Q: What is the target?

A: It is a DUF4265 domain-containing protein from Actinomycetes, possibly just one domain of it.

Q: Where is the site, and what are the starting sequences?

A: The site is mostly strands and loops, mixing aromatic and charged side chains. A 71-residue minibinder meets it mainly through its first helix. Every structure and effect here is computed, and none is confirmed by experiment.

Target: MADQFREHPSKTSRLVNGTLIPLTSALEANETVWFVLPTADGDEQVWEGLLAYRPSDIDRAEVRAIPLFAYDLNYGDEVAVISSDEGALVATDVVTDNGRYTFRVWLEDGDASVMRELVREFGEMGCSIEPYSDRLLGLGCERSAAQAVADALSAGEKAGRFVYETGRQQTR

Starting binder: SLTEEEYNDMEAYKRMLIPKIERIANHIIDDIEKGEGSEEELKEELELLKEVIEKLIEVIEELEEFEEENQ

Predicted complex (target, then binder):
């Protein structure tokens, strides 16, 4: 198979009076930065494209999307970028960790009412939210809320409502 | 069988499950090495790991079935 490119179908938003409203900073994004994802040796590469803000033609950009596949990367992080031969921006390193947290939530059933309940619950907790599909949702939050969000996610998973994962990996 | 959109979602789920297994396994190993946690807690963690592994196997089978149908 040819290389795979995973773009995001929506923008990072917050819940305002029951409606998801894109973050002003997400609307300011002016670039897409591509992140290579781990693959088995010999396979074509898989890329995640994240909206980003690049204030000028410098070698840095700020992430303006919730990463759904890349690990140890969060909304607002600053990354070093290079141009490919085709002019695409490719991330080479995380330069500044903004301190935010990322969670990914998978609904075992693609039930819109369950997705709406999740959006309401975590939006009311102050999470930023980025729907990816009928079954996959990204959540972002500040460090100060991360434990409460993680506790609520753990409880929901234990109750069989969904599967979740954190975007921050602890190396051994 | 899966549509193309459903396939992409299942691939995304697979990418989520693999690091989750690693994280759970590392937590279990760390607890054992430090002598932390009860025997009951260890069993619960092992059961969670088993469940996630079973989900991953199911996802892989679904992805393989789609790939065979769309050769």
């Amino acid at each position: 198979m040819a290389d795979q490119f995973r773009e995001h179908p929506s923008k990072t938003s917050r819940l305002v009076n029951g409606t998801l409203i894109p973050l002003t900073s997400a609307l300011e994004a002016n670039e897409t930065v591509w992140f290579v994802l781990p693959t088995a040796d010999g396979d074509e590469q898989v890329w995640e494209g994240l909206l980003a803000y690049r204030p000028s033609d410098i070698d840095r950009a700020e992430v303006r999307a919730i990463p759904l596949f890349a690990y140890d990367l969060n909304y607002g992080d600053e990354v070093a970028v290079i141009s490919s031969d085709e002019g695409a921006l490719v991330a080479t390193d995380v330069v500044t960790d903004n301190g935010r947290y990322t969670f990914r939530v998978w609904l075992e059933d693609g039930d819109a009412s369950v997705m709406r309940e999740l959006v309401r619950e975590f939006g009311e907790m102050g999470c930023s939210i980025e729907p990816y599909s009928d079954r996959l949702l990204g959540l972002g939050c500040e460090r100060s809320a991360a434990q409460a969000v993680a506790d609520a996610l753990s409880a929901g998973e234990k109750a069989g409502r969904f599967v979740y994962e954190t975007g921050r990996q602890q190396t051994r | 069988s899966l549509t193309e959109e459903e396939y992409n979602d299942m691939e995304a789920y697979k990418r989520m499950l693999i690091p989750k297994i690693e994280r759970i396994a590392n937590h279990i190993i760390d607890d054992i090495e430090k002598g932390e946690g009860s025997e009951e807690e260890l069993k619960e963690e092992l059961e969670l790991l088993k469940e996630v592994i079973e989900k991953l196997i199911e996802v892989i089978e679904e992805l393989e079935e789609f790939e065979e149908e769309n050769q």

Q: Step 1 is p.Glu11Val, in the binder's first helix. What happens?

A: It is predicted to be beneficial and joins the running best. Glu11 forms a salt bridge with target Arg6, which valine only grazes. That bridge is apparently dispensable, though the contacts don't explain the gain.

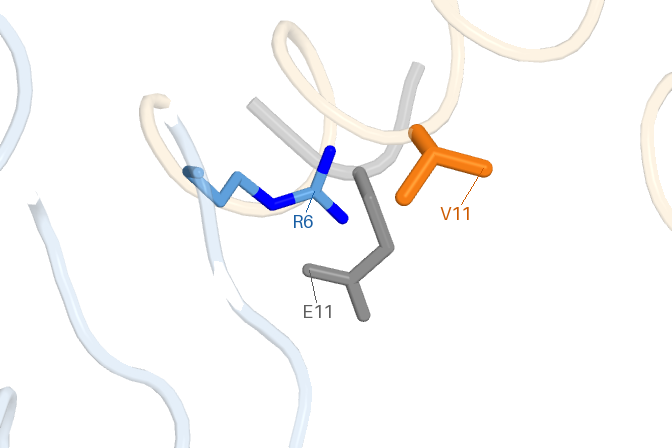
The p.Glu11Val swap beside target Arg6, with the old side chain gray, the new one orange and target residues blue. In every panel, a dashed line is a polar contact in that particular model; the description keeps to bonds found in a majority of the models.

Q: Step 2 combines p.Lys20Leu, p.Leu48Pro and p.Lys55Arg. How does it fare?

A: Predicted affinity decreases sharply. Lys20 pairs with target Glu157 and hydrogen-bonds to the backbone of Tyr164; leucine merely rests against Glu157. In the second helix, Arg55 loses the lysine's bridge to target Glu108, and Pro48 may distort the backbone. The pose shifts, and no single swap can be blamed.

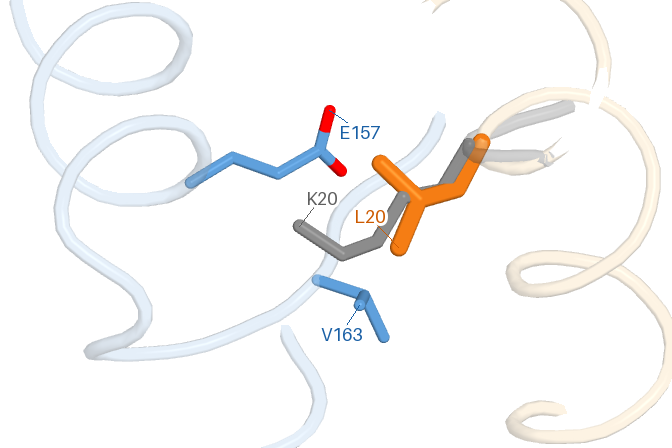
The p.Lys20Leu swap near target Glu157 and Val163, with the old binder overlaid on the new pose.

Q: And step 3, p.Glu4Lys?

A: It is predicted to be neutral, so the running best stands. Neither side chain at this end of the first helix steadily touches the target, which probably makes the charge unimportant.

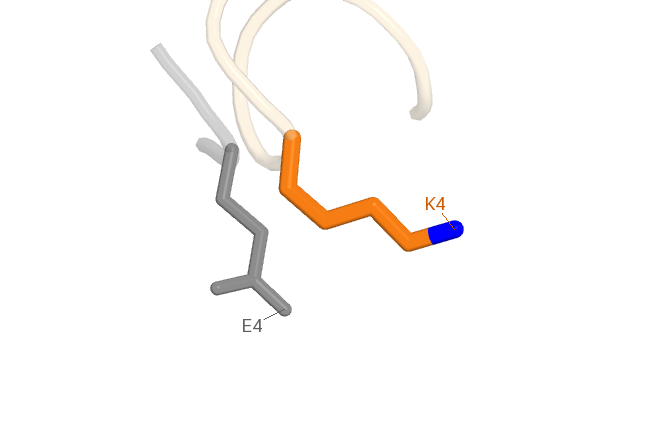
The p.Glu4Lys swap, with no target residue near enough to draw.

Q: What does p.Asp9Glu do in step 4?

A: Predicted affinity is about unchanged, and the swap is not kept. Like aspartate, the longer glutamate lies against target Trp106 and hydrogen-bonds to Ser133. The pose shifts, trading some contacts for others.

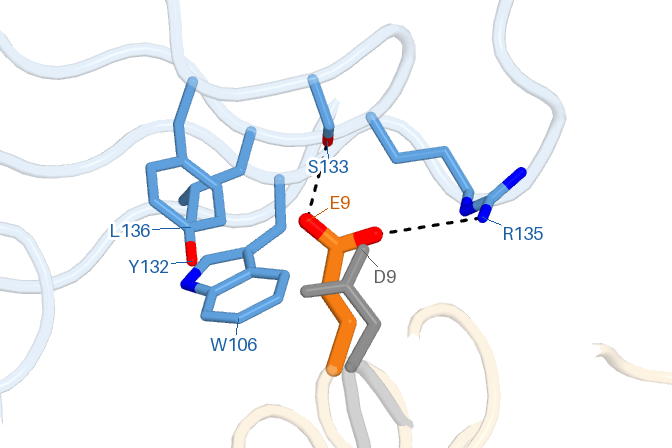
The p.Asp9Glu swap near target Trp106, Ser133 and Arg135, with the old binder overlaid on the new pose.

Q: Step 5 is p.Asp30Gln. What is the result?

A: The calculation disfavors it. Both residues, late in the first helix, only brush target Thr171. Around target Glu165, binder Arg23 loses packing while Lys20 gains a backbone hydrogen bond, leaving no clear explanation.

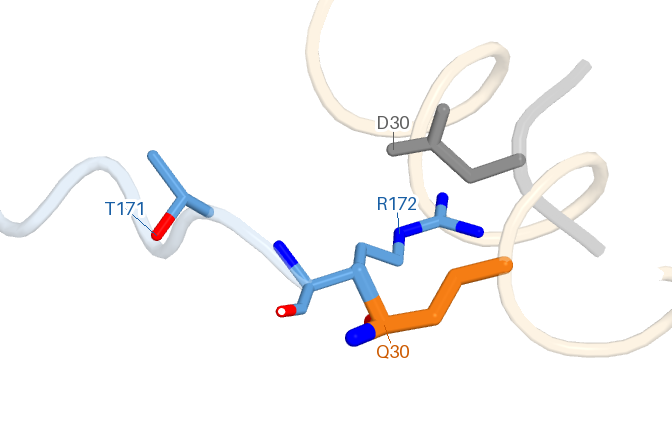
The p.Asp30Gln swap near target Thr171 and Arg172.

Q: What about p.Asp9Lys, in step 6?

A: It is expected to hurt badly. Lysine loses the hydrogen bond to target Ser133 and hardly reaches Trp106, and the shifted pose brings binder Glu58 near the like-charged target Glu108. Since glutamate is tolerated, position 9 seems to need a hydrogen-bond acceptor, perhaps a negative one given target Arg135 nearby.

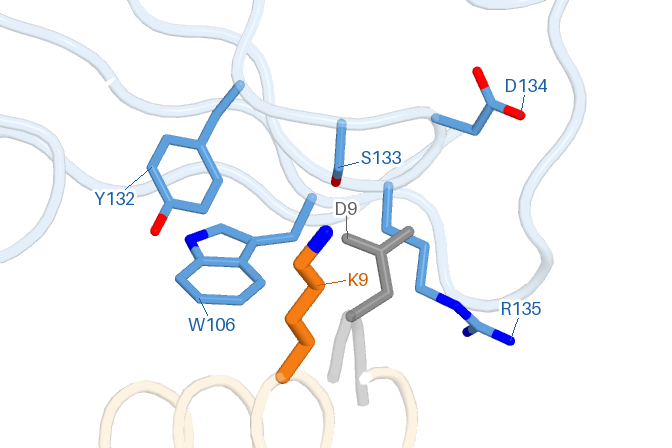
The p.Asp9Lys swap near target Trp106, Ser133 and Arg135.

Q: Step 7 brings p.Ala12Ser, p.Tyr13Trp and p.Leu48Trp. What follows?

A: The set is predicted to be strongly deleterious, and the binder cannot be placed with confidence. In the running best, Ala12 sits against target Phe69, Tyr13 against Trp106 and Val163, and Leu48 just reaches Glu157. Added polarity or bulk could spoil that fit, but the effects can't be separated.

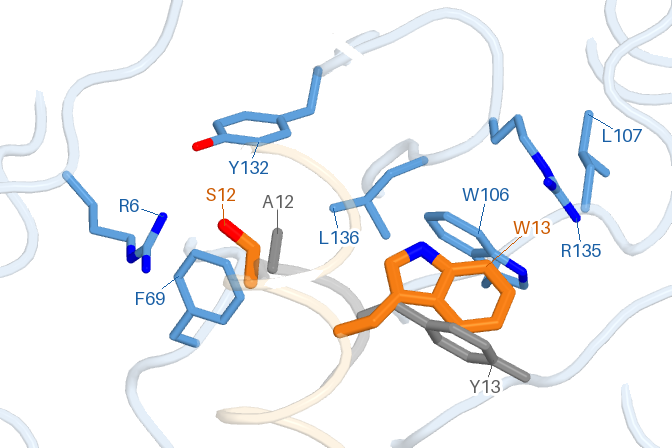
The p.Tyr13Trp and p.Ala12Ser swaps laid onto the earlier pose, near target Phe69, Trp106 and Leu136.

Q: How does step 8, p.Met16Ile, turn out?

A: Predicted affinity increases, and Ile16 is carried forward. Methionine, midway along the first helix, touches target Arg104, Trp106 and Val163 through Glu165. Isoleucine keeps Arg104 and Glu165 and exchanges the rest for Phe69 and Leu136. Its compact, branched shape may suit that hydrophobic pair better.

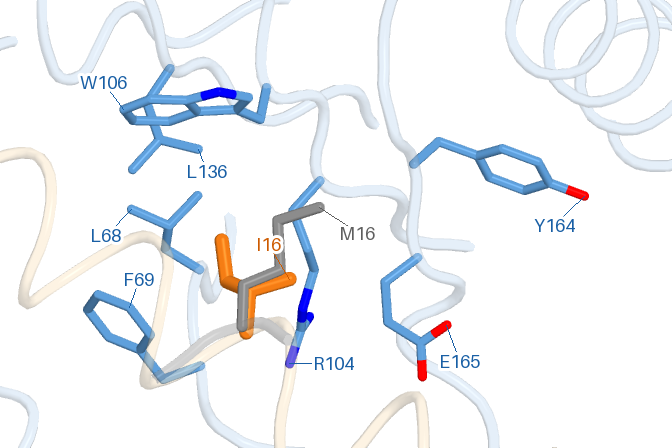
The p.Met16Ile swap among target Phe69, Arg104, Trp106, Leu136 and Glu165.

Q: Step 9 groups p.Glu4Lys, p.Asp9Glu and p.Glu45Asn. What comes of it?

A: Together they are expected to hurt. Glu9 keeps its hydrogen bond to target Ser133 and also touches Arg135, while positions 4 and 45 make no lasting contact. Binder Ile16 slips off target Glu165. The first two swaps are neutral singly, but with Met16 present, so Asn45 is not necessarily responsible.

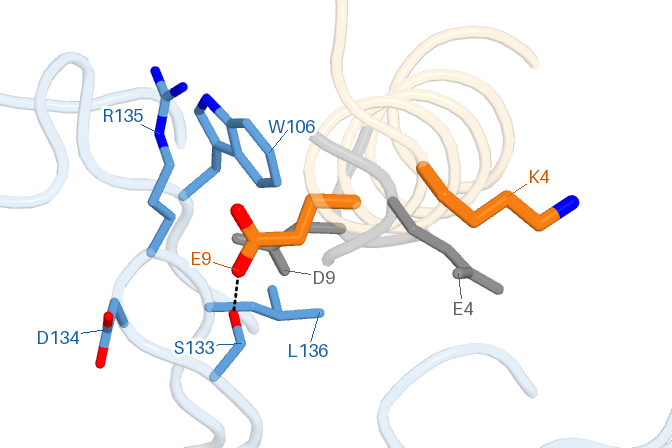
The p.Asp9Glu and p.Glu4Lys swaps, with target Trp106, Ser133 and Arg135.

Q: And p.Met10Tyr, p.Pro19Asn and p.Lys34Gln, in step 10?

A: The calculation strongly disfavors them. Tyr10 lies on target Trp106 as methionine does, and position 34 stays clear of the target. Asn19 replaces proline's packing on target Tyr71 with hydrogen bonds to Tyr71 and Glu165. The pose shifts and Ile16 leaves target Phe69 and Leu136, a loss that may outweigh the new bonds.

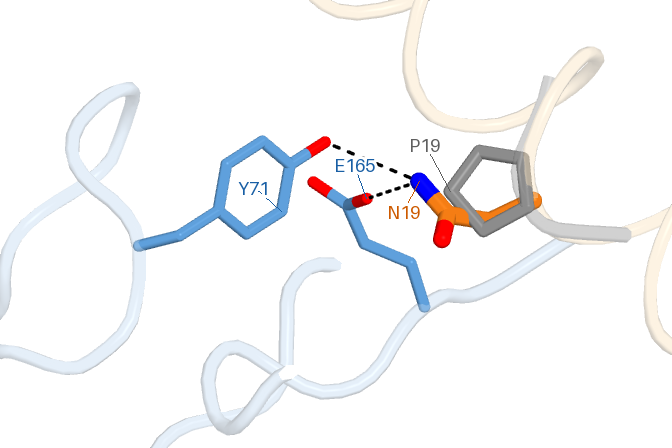
The p.Pro19Asn swap beside target Tyr71 and Glu165, with the old binder overlaid on the new pose.

Q: Step 11 makes p.Arg15Leu, p.His27Gln and p.Leu48Tyr. What is the outcome?

A: The trio is expected to help, and all three enter the running best. Leu15 keeps arginine's contacts with target Val46 and Phe69 and adds Arg6, removing a positive charge beside it. Tyr48 packs against and hydrogen-bonds to target Glu157, which leucine scarcely reaches. Position 27 remains peripheral, and binder Lys20 gains a bridge to target Glu165. Any of these could contribute.

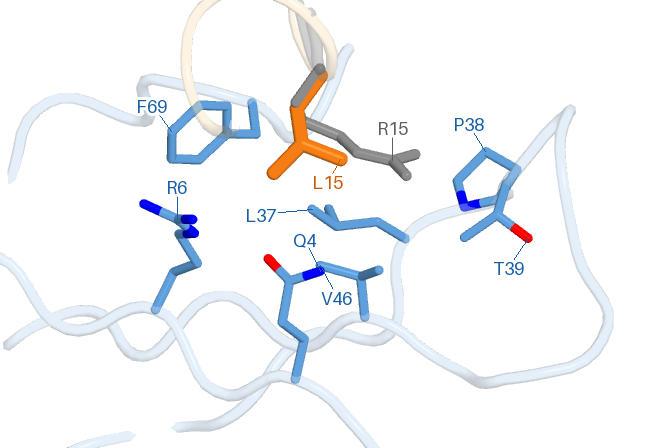
The p.Arg15Leu swap near target Arg6, Val46 and Phe69.

Q: What does step 12, p.Arg23Glu, do?

A: Predicted affinity decreases steeply, and no reliable pose emerges. Arg23, in the first helix, pairs with target Glu165 and leans on Thr166. Glutamate would probably turn that attraction into repulsion.

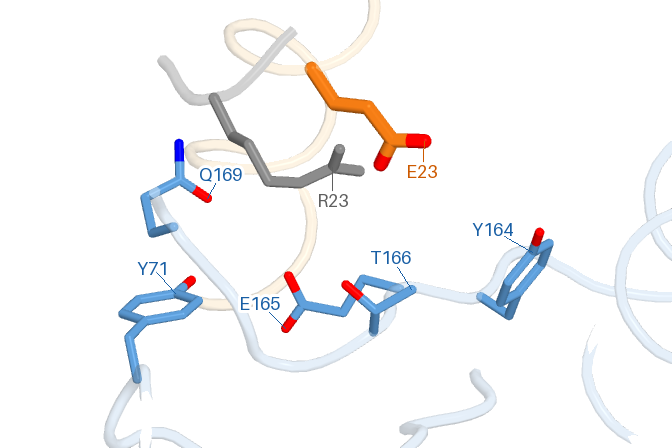
The p.Arg23Glu swap near target Glu165 and Thr166.

Q: Step 13 joins p.Leu15Ile, p.Arg23Ala and p.Lys55Asp. How do they fare?

A: They are predicted to be highly deleterious, with the placement left uncertain. Ala23 cannot bridge to target Glu165, Asp55 would put an acid by Glu108, and Ile15 reshapes the side chain facing Val46 and Phe69. The lost charge pairs are a plausible cause, though none is isolated here.

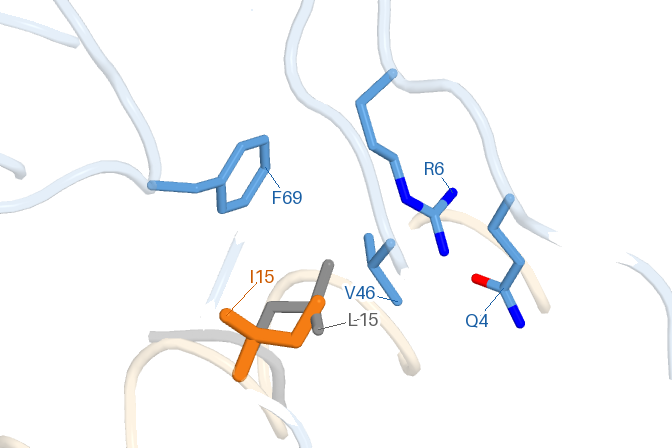
The p.Leu15Ile swap near target Arg6, Val46 and Phe69.

Q: What about step 14, p.Lys20Tyr?

A: It is expected to hurt greatly, and the binder finds no dependable position. Lys20 bridges target Glu157 and Glu165, lies along Val163 and bonds to the Tyr164 backbone. An uncharged ring is unlikely to replace all that, consistent with the earlier variant carrying Leu20.

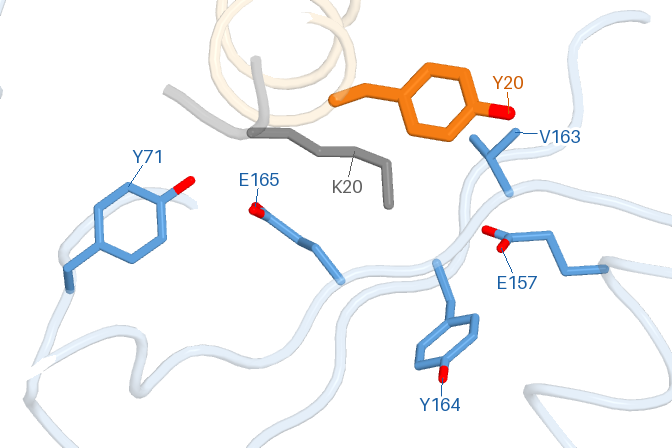
The p.Lys20Tyr swap among target Glu157, Val163, Tyr164 and Glu165.

Q: And step 15, p.Tyr13Lys?

A: The calculation disfavors it. Lysine still touches target Trp106 and gains a bridge to Glu108, but gives up Val163. Binder Lys20 also loses Val163 and its bridge to Glu165. Tyrosine's broad ring may seat the helix better than an extra charge pair does.

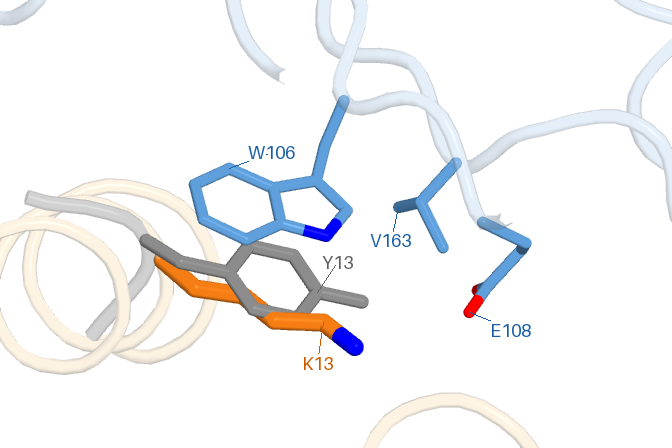
The p.Tyr13Lys swap near target Trp106, Glu108 and Val163.

Q: Which design is best overall?

A: The one from step 11, carrying p.Glu11Val, p.Arg15Leu, p.Met16Ile, p.His27Gln and p.Leu48Tyr. Its predicted affinity is far above the start's, and its interface is modelled with confidence.

Final binder: SLTEEEYNDMVAYKLILIPKIERIANQIIDDIEKGEGSEEELKEELEYLKEVIEKLIEVIEELEEFEEENQ

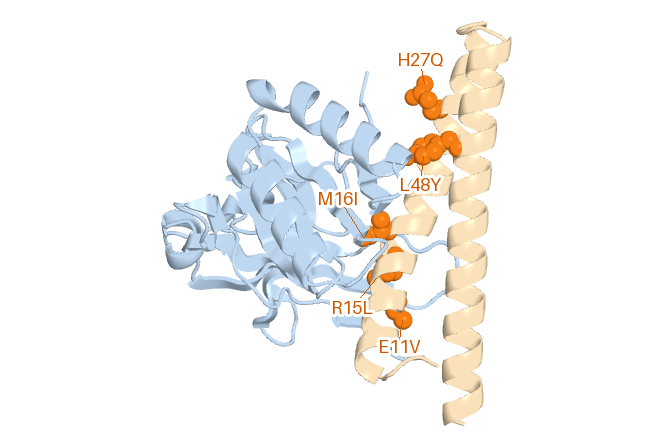
The final complex, with the target pale blue, the binder pale orange and side chains that differ from the start as orange spheres.

Q: What does this target want from a binder?

A: The predictions favor a hydrophobic face on the first helix: Val11 by target Arg6, Ile16 against Phe69 and Leu136, and Tyr13 across Trp106 and Val163. They also favor an acid at binder position 9 for target Ser133, and positive Lys20 and Arg23 for target Glu157 and Glu165. Binder Ala12, Leu15, Pro19, Tyr48 and Lys55 complete the modelled interface, but are only varied in groups.

The predictions argue against lysine at binder positions 9 or 13, losing the charge at 20 and reversing it at 23. They also caution against trading hydrophobic packing for new polar bonds.